# Designing a nanobody against a DUF2225 protein

The target is a DUF2225 domain-containing protein from Bacilli.

Target sequence: MIYELQPLYDKEVCCLFCEMPFQTKRMRSRFVRVNKIHSDFYTEYKDASLNPVFYEVDVCPHCGFASTEMFNKYFPPGTKAIILEQFQKWKTQDFGRERSVEDAIRTMKLGVLSAMLKKEKNIVIAGLCLRLAWMFRLLKDTEQERRFLEKALLQYEASYQQSDYLKTQMTDMRVLYLIGELSRRLEDEDNAIRYFSRVIQHENKSVERKLVEMAREQWHLIRDKEKVAAVN

Starting nanobody, numbered sequentially along the chain: QLQLVESGGGLVQPGGSLRLSCEASGFIDGRYVNAWYRQAPGKQRELVAFITSDGIPNYADSVKGRFTISRDNAKNTVYLQMNSLRPEDTAIYYCAKRNVDSPSLIFQYWGKGTPVTVSS

Structure prediction before any mutation:
């Protein structure tokens, strides 16, 4: 018997807020084929219709609360009441099916709202904002992409200041690198150089040599741009 | 063994009210989501309302503003107040409980159901 394995499968998950189970799609890793990874970790896939990022946010159809695997299970005191008030007019919607990029954007916006109301760490909100910027890059909407790059940068900077990325999979060097690279993309070249220098000179530079290499490459792009500008 | 018994169903005219009760008996241990489901003849069972382990209610779109779920922990009873009843609310109503600390995502306990008929 031939098994025609589909790229998407149903996973049953439990809503962190309302405790009800629901089904949502995930992408099987064997169907995820990378074409290129950009300097801000935006990933181009060989088949654009097979993009696993579209499915990173779970949205409860019953209450509208949206979460990722990065969300804390614990709700700080008072946050459930605020969430309930904000979602009281939610009408049943099913994001557990195949998603367009527009659907992915809606789920990520709900994820940002949910994370803010739940008081999730800045590092969590930063990651969602960056993904929103990537979705608008896919749509070639440069104004919305820039808007969400700015929001992501603010959240990564706040995460660094509060050290709230500690005990996550995010390292100090990766947070510093992203602040530098997002600053570069937003044309704040002074800030980019400052943060790339911190990566290059970091005490753990021998542990994360790839990030050092990436930071040098971006640093040189700024310096080469300055040389061209000075001649003209 | 935890057992659920529904009561309060019956015949009512359109626009009327009923209050369903779901009494739990036996050893009750842990934290539960409590839900009401209904099944009309020839239709699939559908979720009507639920209340989380810490008391947050939620309602199906078709019953919002007309139905209210509540819980009395001292009596181990969950209620469904049904106001402004319509003929389309006619169904057998079932209560169910799920232990939120269990790795299983299914509702483990079900009542036998209480019939509700909304008819002139």

All structures here, and all verdicts on how a substitution affects binding, are computed rather than measured.

1. What happens when the binder's CDR2 receives N58F? Result: predicted affinity increases. Asn58 makes a hydrogen bond to the backbone of target His62, whereas Phe58 lies against target Phe17, Cys18, Cys63 and Leu84. Covering this nonpolar patch with a ring is probably worth more than the lost bond. This design becomes the current lead.

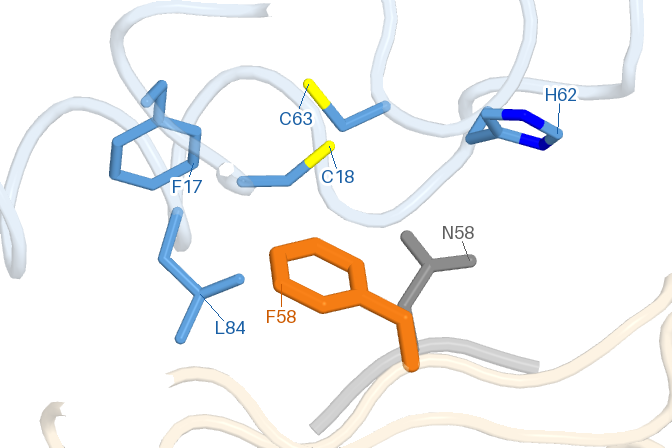
N58F beside target Phe17, Cys18, His62, Cys63 and Leu84, with the old side chain gray, the new one orange and target residues blue. Each close-up shows one of several predicted models, with close polar atoms joined by dashes; a bond that most other predictions lack is treated as absent in the text.

2. How does the current lead respond to I56L in CDR2 and S102D in CDR3? Result: the new design comes out ahead in the prediction. Ile56 touches target Lys80 and Leu84; Leu56 keeps Lys80 and exchanges Leu84 for Phe17. Position 102 has no stable contact before or after. Leucine may fit better beside the new Phe58, but neither substitution is tested alone. Both are carried forward.

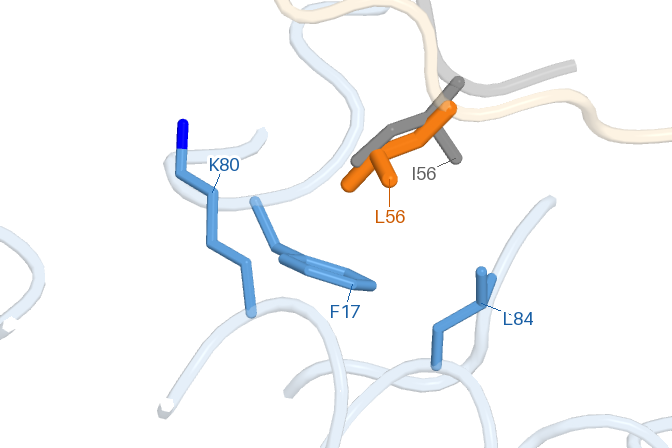
I56L with target Phe17, Lys80 and Leu84.

3. What about V33L in CDR1 together with T52S in CDR2? Result: the design is more likely to bind, by the model. Leu33 retains valine's contact with target Glu19 and also reaches Met20. Thr52 rests against target Cys18, while the smaller Ser52 only grazes Cys18 and Glu19. Binder Leu105 also gains contact with target Pro21. Longer reach at 33, less crowding at 52, or both could be responsible. The pair joins the current lead.

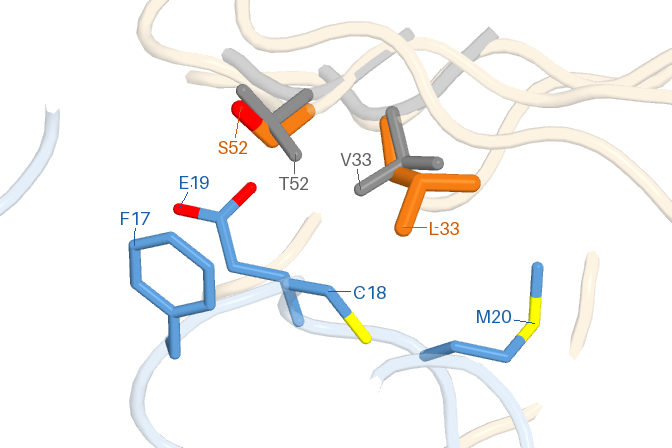
V33L and T52S with target Phe17, Cys18, Glu19 and Met20.

4. What do two glutamates, S52E in CDR2 and V100E in CDR3, do? Result: they are predicted to be severely damaging. In the current lead, Ser52 and Val100 both lie by target Glu19, so the added negative charges may be repelled. The model cannot place this binder reliably, however, so its new contacts are unknown. Neither substitution is kept.

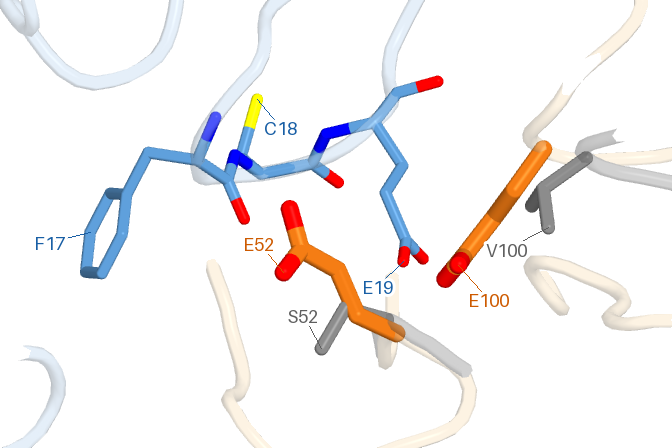
S52E and V100E laid onto the earlier design's pose, with target Phe17, Cys18 and Glu19.

5. How does a positive charge in CDR1, L33R, fare? Result: predicted affinity decreases sharply. Arg33 keeps leucine's contacts with target Glu19 and Met20, adding a salt bridge to Glu19 and a hydrogen bond to its backbone. Meanwhile, binder Arg98 loses target Pro21, and binder Val100 loses Glu19. The long side chain may disturb CDR3 at a cost that a salt bridge cannot repay. Leu33 stays.

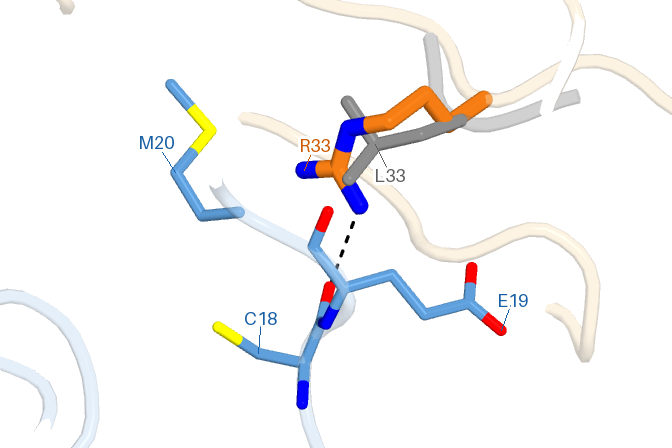
L33R with target Cys18, Glu19 and Met20.

6. What follows from F50I in CDR2? Result: the design comes out behind the current lead in the prediction. Phe50 spans target Cys18, Met20 and His62, but Ile50 no longer reaches His62, and binder Leu105 loses target Pro21. Both side chains are hydrophobic, so the ring's size and shape probably matter. Phe50 is retained.

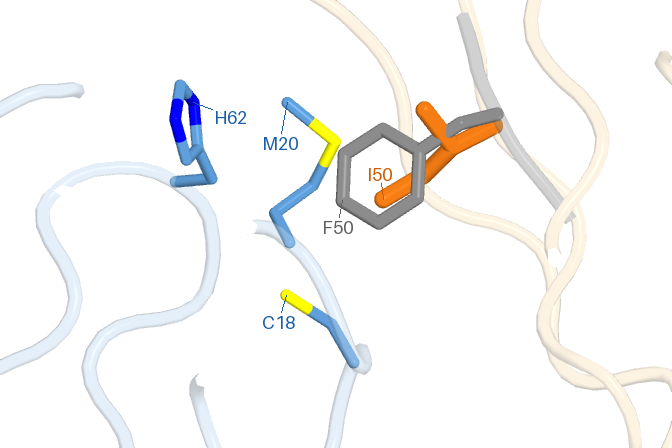
F50I with target Cys18, Met20 and His62.

7. What is the effect of R31K in CDR1 with S104P in CDR3? Result: the model rates this design less likely to bind. Arg31 forms a salt bridge with target Glu19, while Lys31, despite its equal charge, finds no lasting partner. Neither Ser104 nor Pro104 holds a target contact, though binder Leu105 gains target Cys14. The missing bridge or a stiffened loop could explain the decline, and both substitutions are dropped.

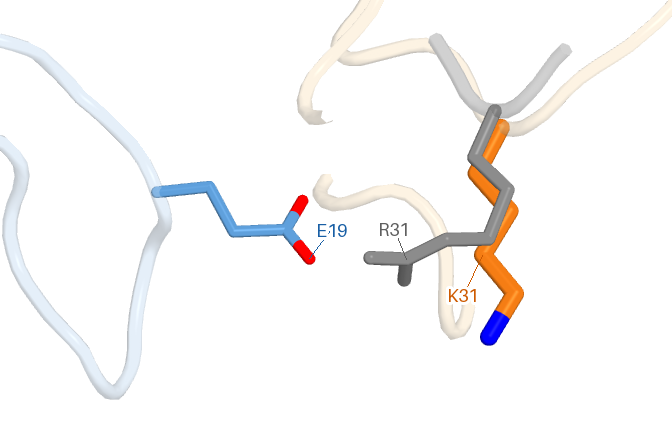
R31K with target Glu19.

8. Where do S53T in CDR2 and L105E in CDR3 leave the design? Result: it falls far behind in the prediction. Thr53 preserves serine's hydrogen bonds to target Glu19 and also presses against that residue. Glu105 gives up all of leucine's contacts, with target Glu12, Val13 and Pro21. A carboxylate seems ill suited to a partly nonpolar patch beside another acid, although threonine may share the blame. The current lead stands.

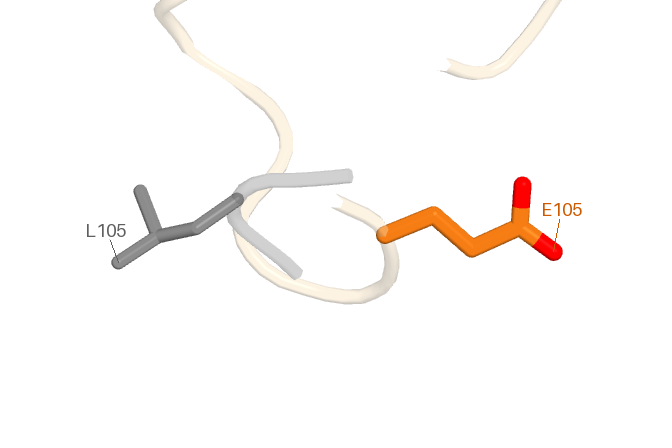
L105E, with the old binder laid onto the new pose and no target residue near enough to draw.

9. What happens when S52A removes a hydroxyl from CDR2? Result: the substitution is predicted to be tolerated, with about the same affinity. Like serine, Ala52 only brushes target Cys18 and Glu19, suggesting that the hydroxyl contributes little. Binder Asp54 is no longer close to the like charge of Glu19, but no clear benefit follows. The current lead keeps Ser52.

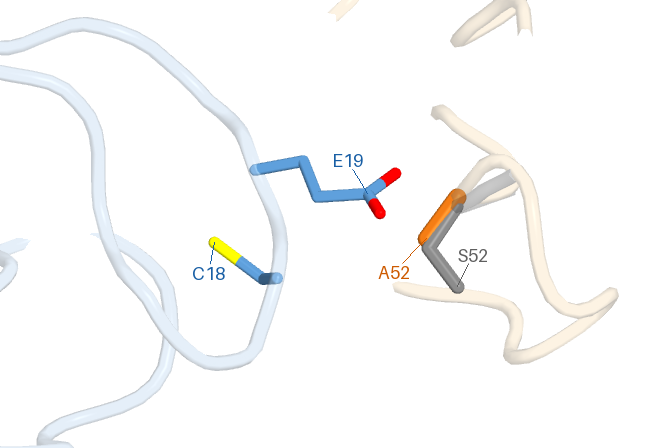
S52A with target Cys18 and Glu19.

10. How do two tyrosines, L33Y in CDR1 and F58Y in CDR2, compare with the current lead? Result: predicted affinity decreases greatly. Leu33 sits against target Glu19 and Met20, and Phe58 against the nonpolar patch around target Phe17. No dependable complex emerges for the tyrosines, so crowding at 33 or a buried hydroxyl at 58 remains conjecture. Both are set aside.

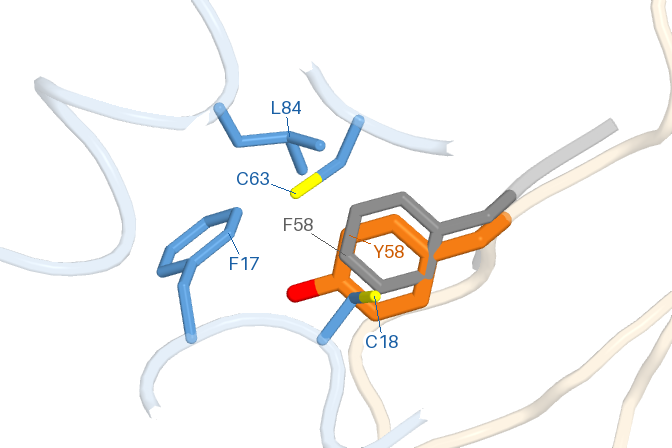
F58Y with target Phe17, Cys18, Cys63 and Leu84.

11. What comes of F50N in CDR2 plus F107P in CDR3? Result: by the model, binding becomes much less likely. Asn50 hydrogen-bonds to the backbone of target Cys18 and still touches Met20, but loses His62. Pro107 lacks the contact of Phe107 with Met20. Elsewhere, binder Ser52 and Leu105 gain contact with target Glu19 and Cys14 respectively, while binder Arg98 loses Pro21. The gains apparently cannot replace two rings around Met20, and the design is dropped.

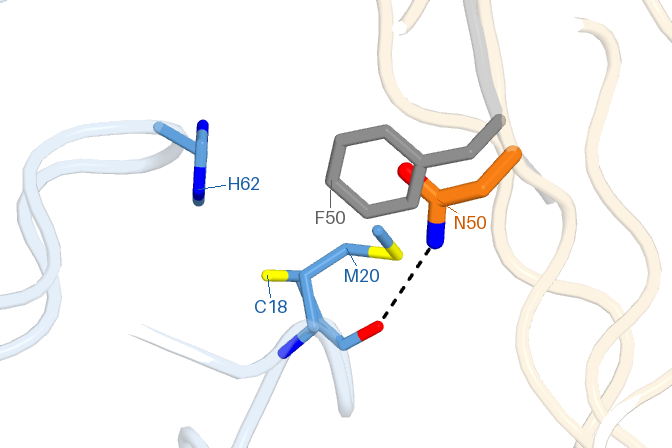
F50N with target Cys18, Met20 and His62.

12. And F50P in CDR2 with R98N in CDR3? Result: the pair is predicted to be highly damaging. Pro50 keeps target Met20 but loses Cys18 and His62. Asn98 loses both arginine's hydrogen bond to the backbone of target Glu19 and its contact with Pro21. Both replacements are probably too short, though their separate costs are unknown. Neither is adopted.

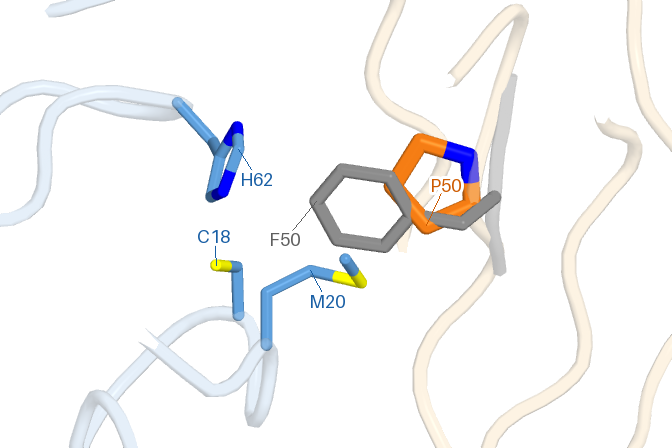
F50P with target Cys18, Met20 and His62.

13. What if L33R in CDR1 is combined with L105A in CDR3? Result: the prediction puts this design far behind the current lead. Arg33 touches target Met20 but no longer Glu19, and Ala105 loses leucine's hold on target Glu12, Val13 and Pro21. Binder Arg98 also loses its bond to Glu19, and binder Phe107 parts from Met20. Arginine alone is already costly in the model, so alanine's share is unclear. Both leucines remain.

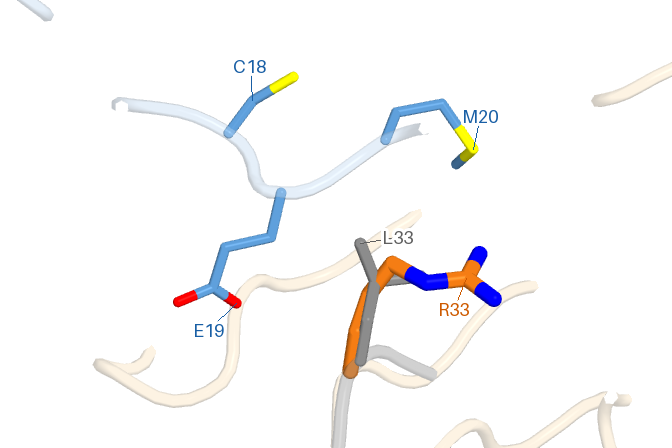
L33R with target Cys18, Glu19 and Met20.

14. What does S52V in CDR2 change? Result: there is a large decrease in predicted affinity. Val52 makes fuller contact with target Cys18 than serine does, and binder Asp54 is no longer near target Glu19. These contacts do not explain the loss. Since alanine is tolerated, a branched side chain may fit poorly here. Ser52 stays.

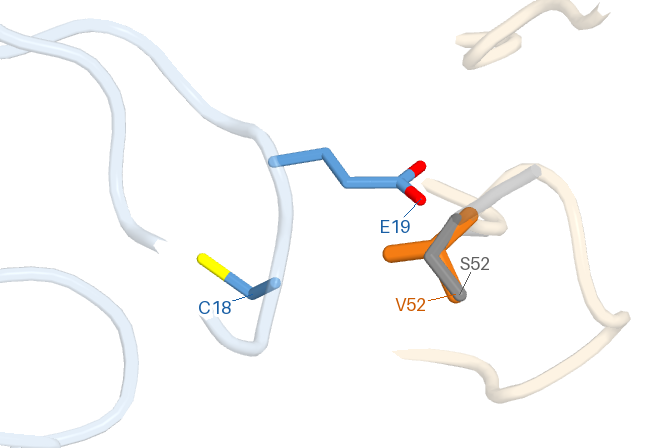
S52V with target Cys18 and Glu19.

The best overall is design 3, carrying V33L, T52S, I56L, N58F and S102D. Its predicted affinity is far above that of the starting nanobody, and its interface is modelled with confidence.

Final sequence: QLQLVESGGGLVQPGGSLRLSCEASGFIDGRYLNAWYRQAPGKQRELVAFISSDGLPFYADSVKGRFTISRDNAKNTVYLQMNSLRPEDTAIYYCAKRNVDDPSLIFQYWGKGTPVTVSS

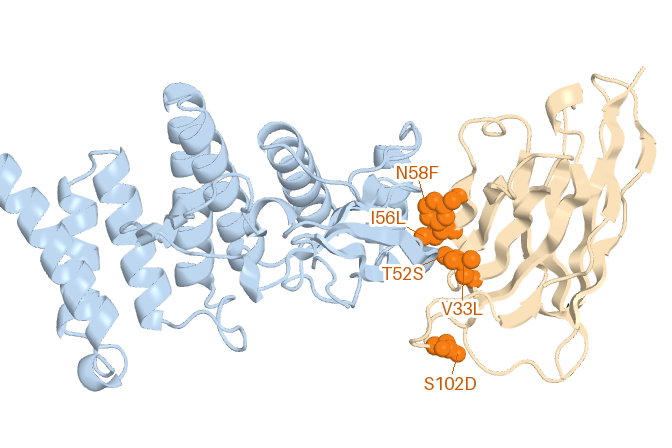
The whole final complex, with the target pale blue, the binder pale orange and side chains that differ from the start as orange spheres.

What, then, does this target want from a binder? The predictions favor nonpolar cover around target Phe17, Cys18, Met20 and Pro21. On the binder, that means phenylalanine at 50 and 58, each supported by a single substitution. Leucine at 33, 56 and 105 and phenylalanine at 107 extend the cover, though their evidence comes mostly from paired changes. Position 52 does best with a small residue, serine or alanine.

The favored design engages target Glu19 through a salt bridge from binder Arg31 and hydrogen bonds from Ser53 and Arg98. Binder Leu47, Asp54, Asp61 and Lys64 also contact the target but are never varied.

The predictions disfavor arginine at binder position 33, valine at 52 and losing the ring at 50. Paired substitutions also suggest caution with added acids near target Glu12 or Glu19, tyrosines at 33 and 58, and shorter side chains at 31, 98, 105 and 107.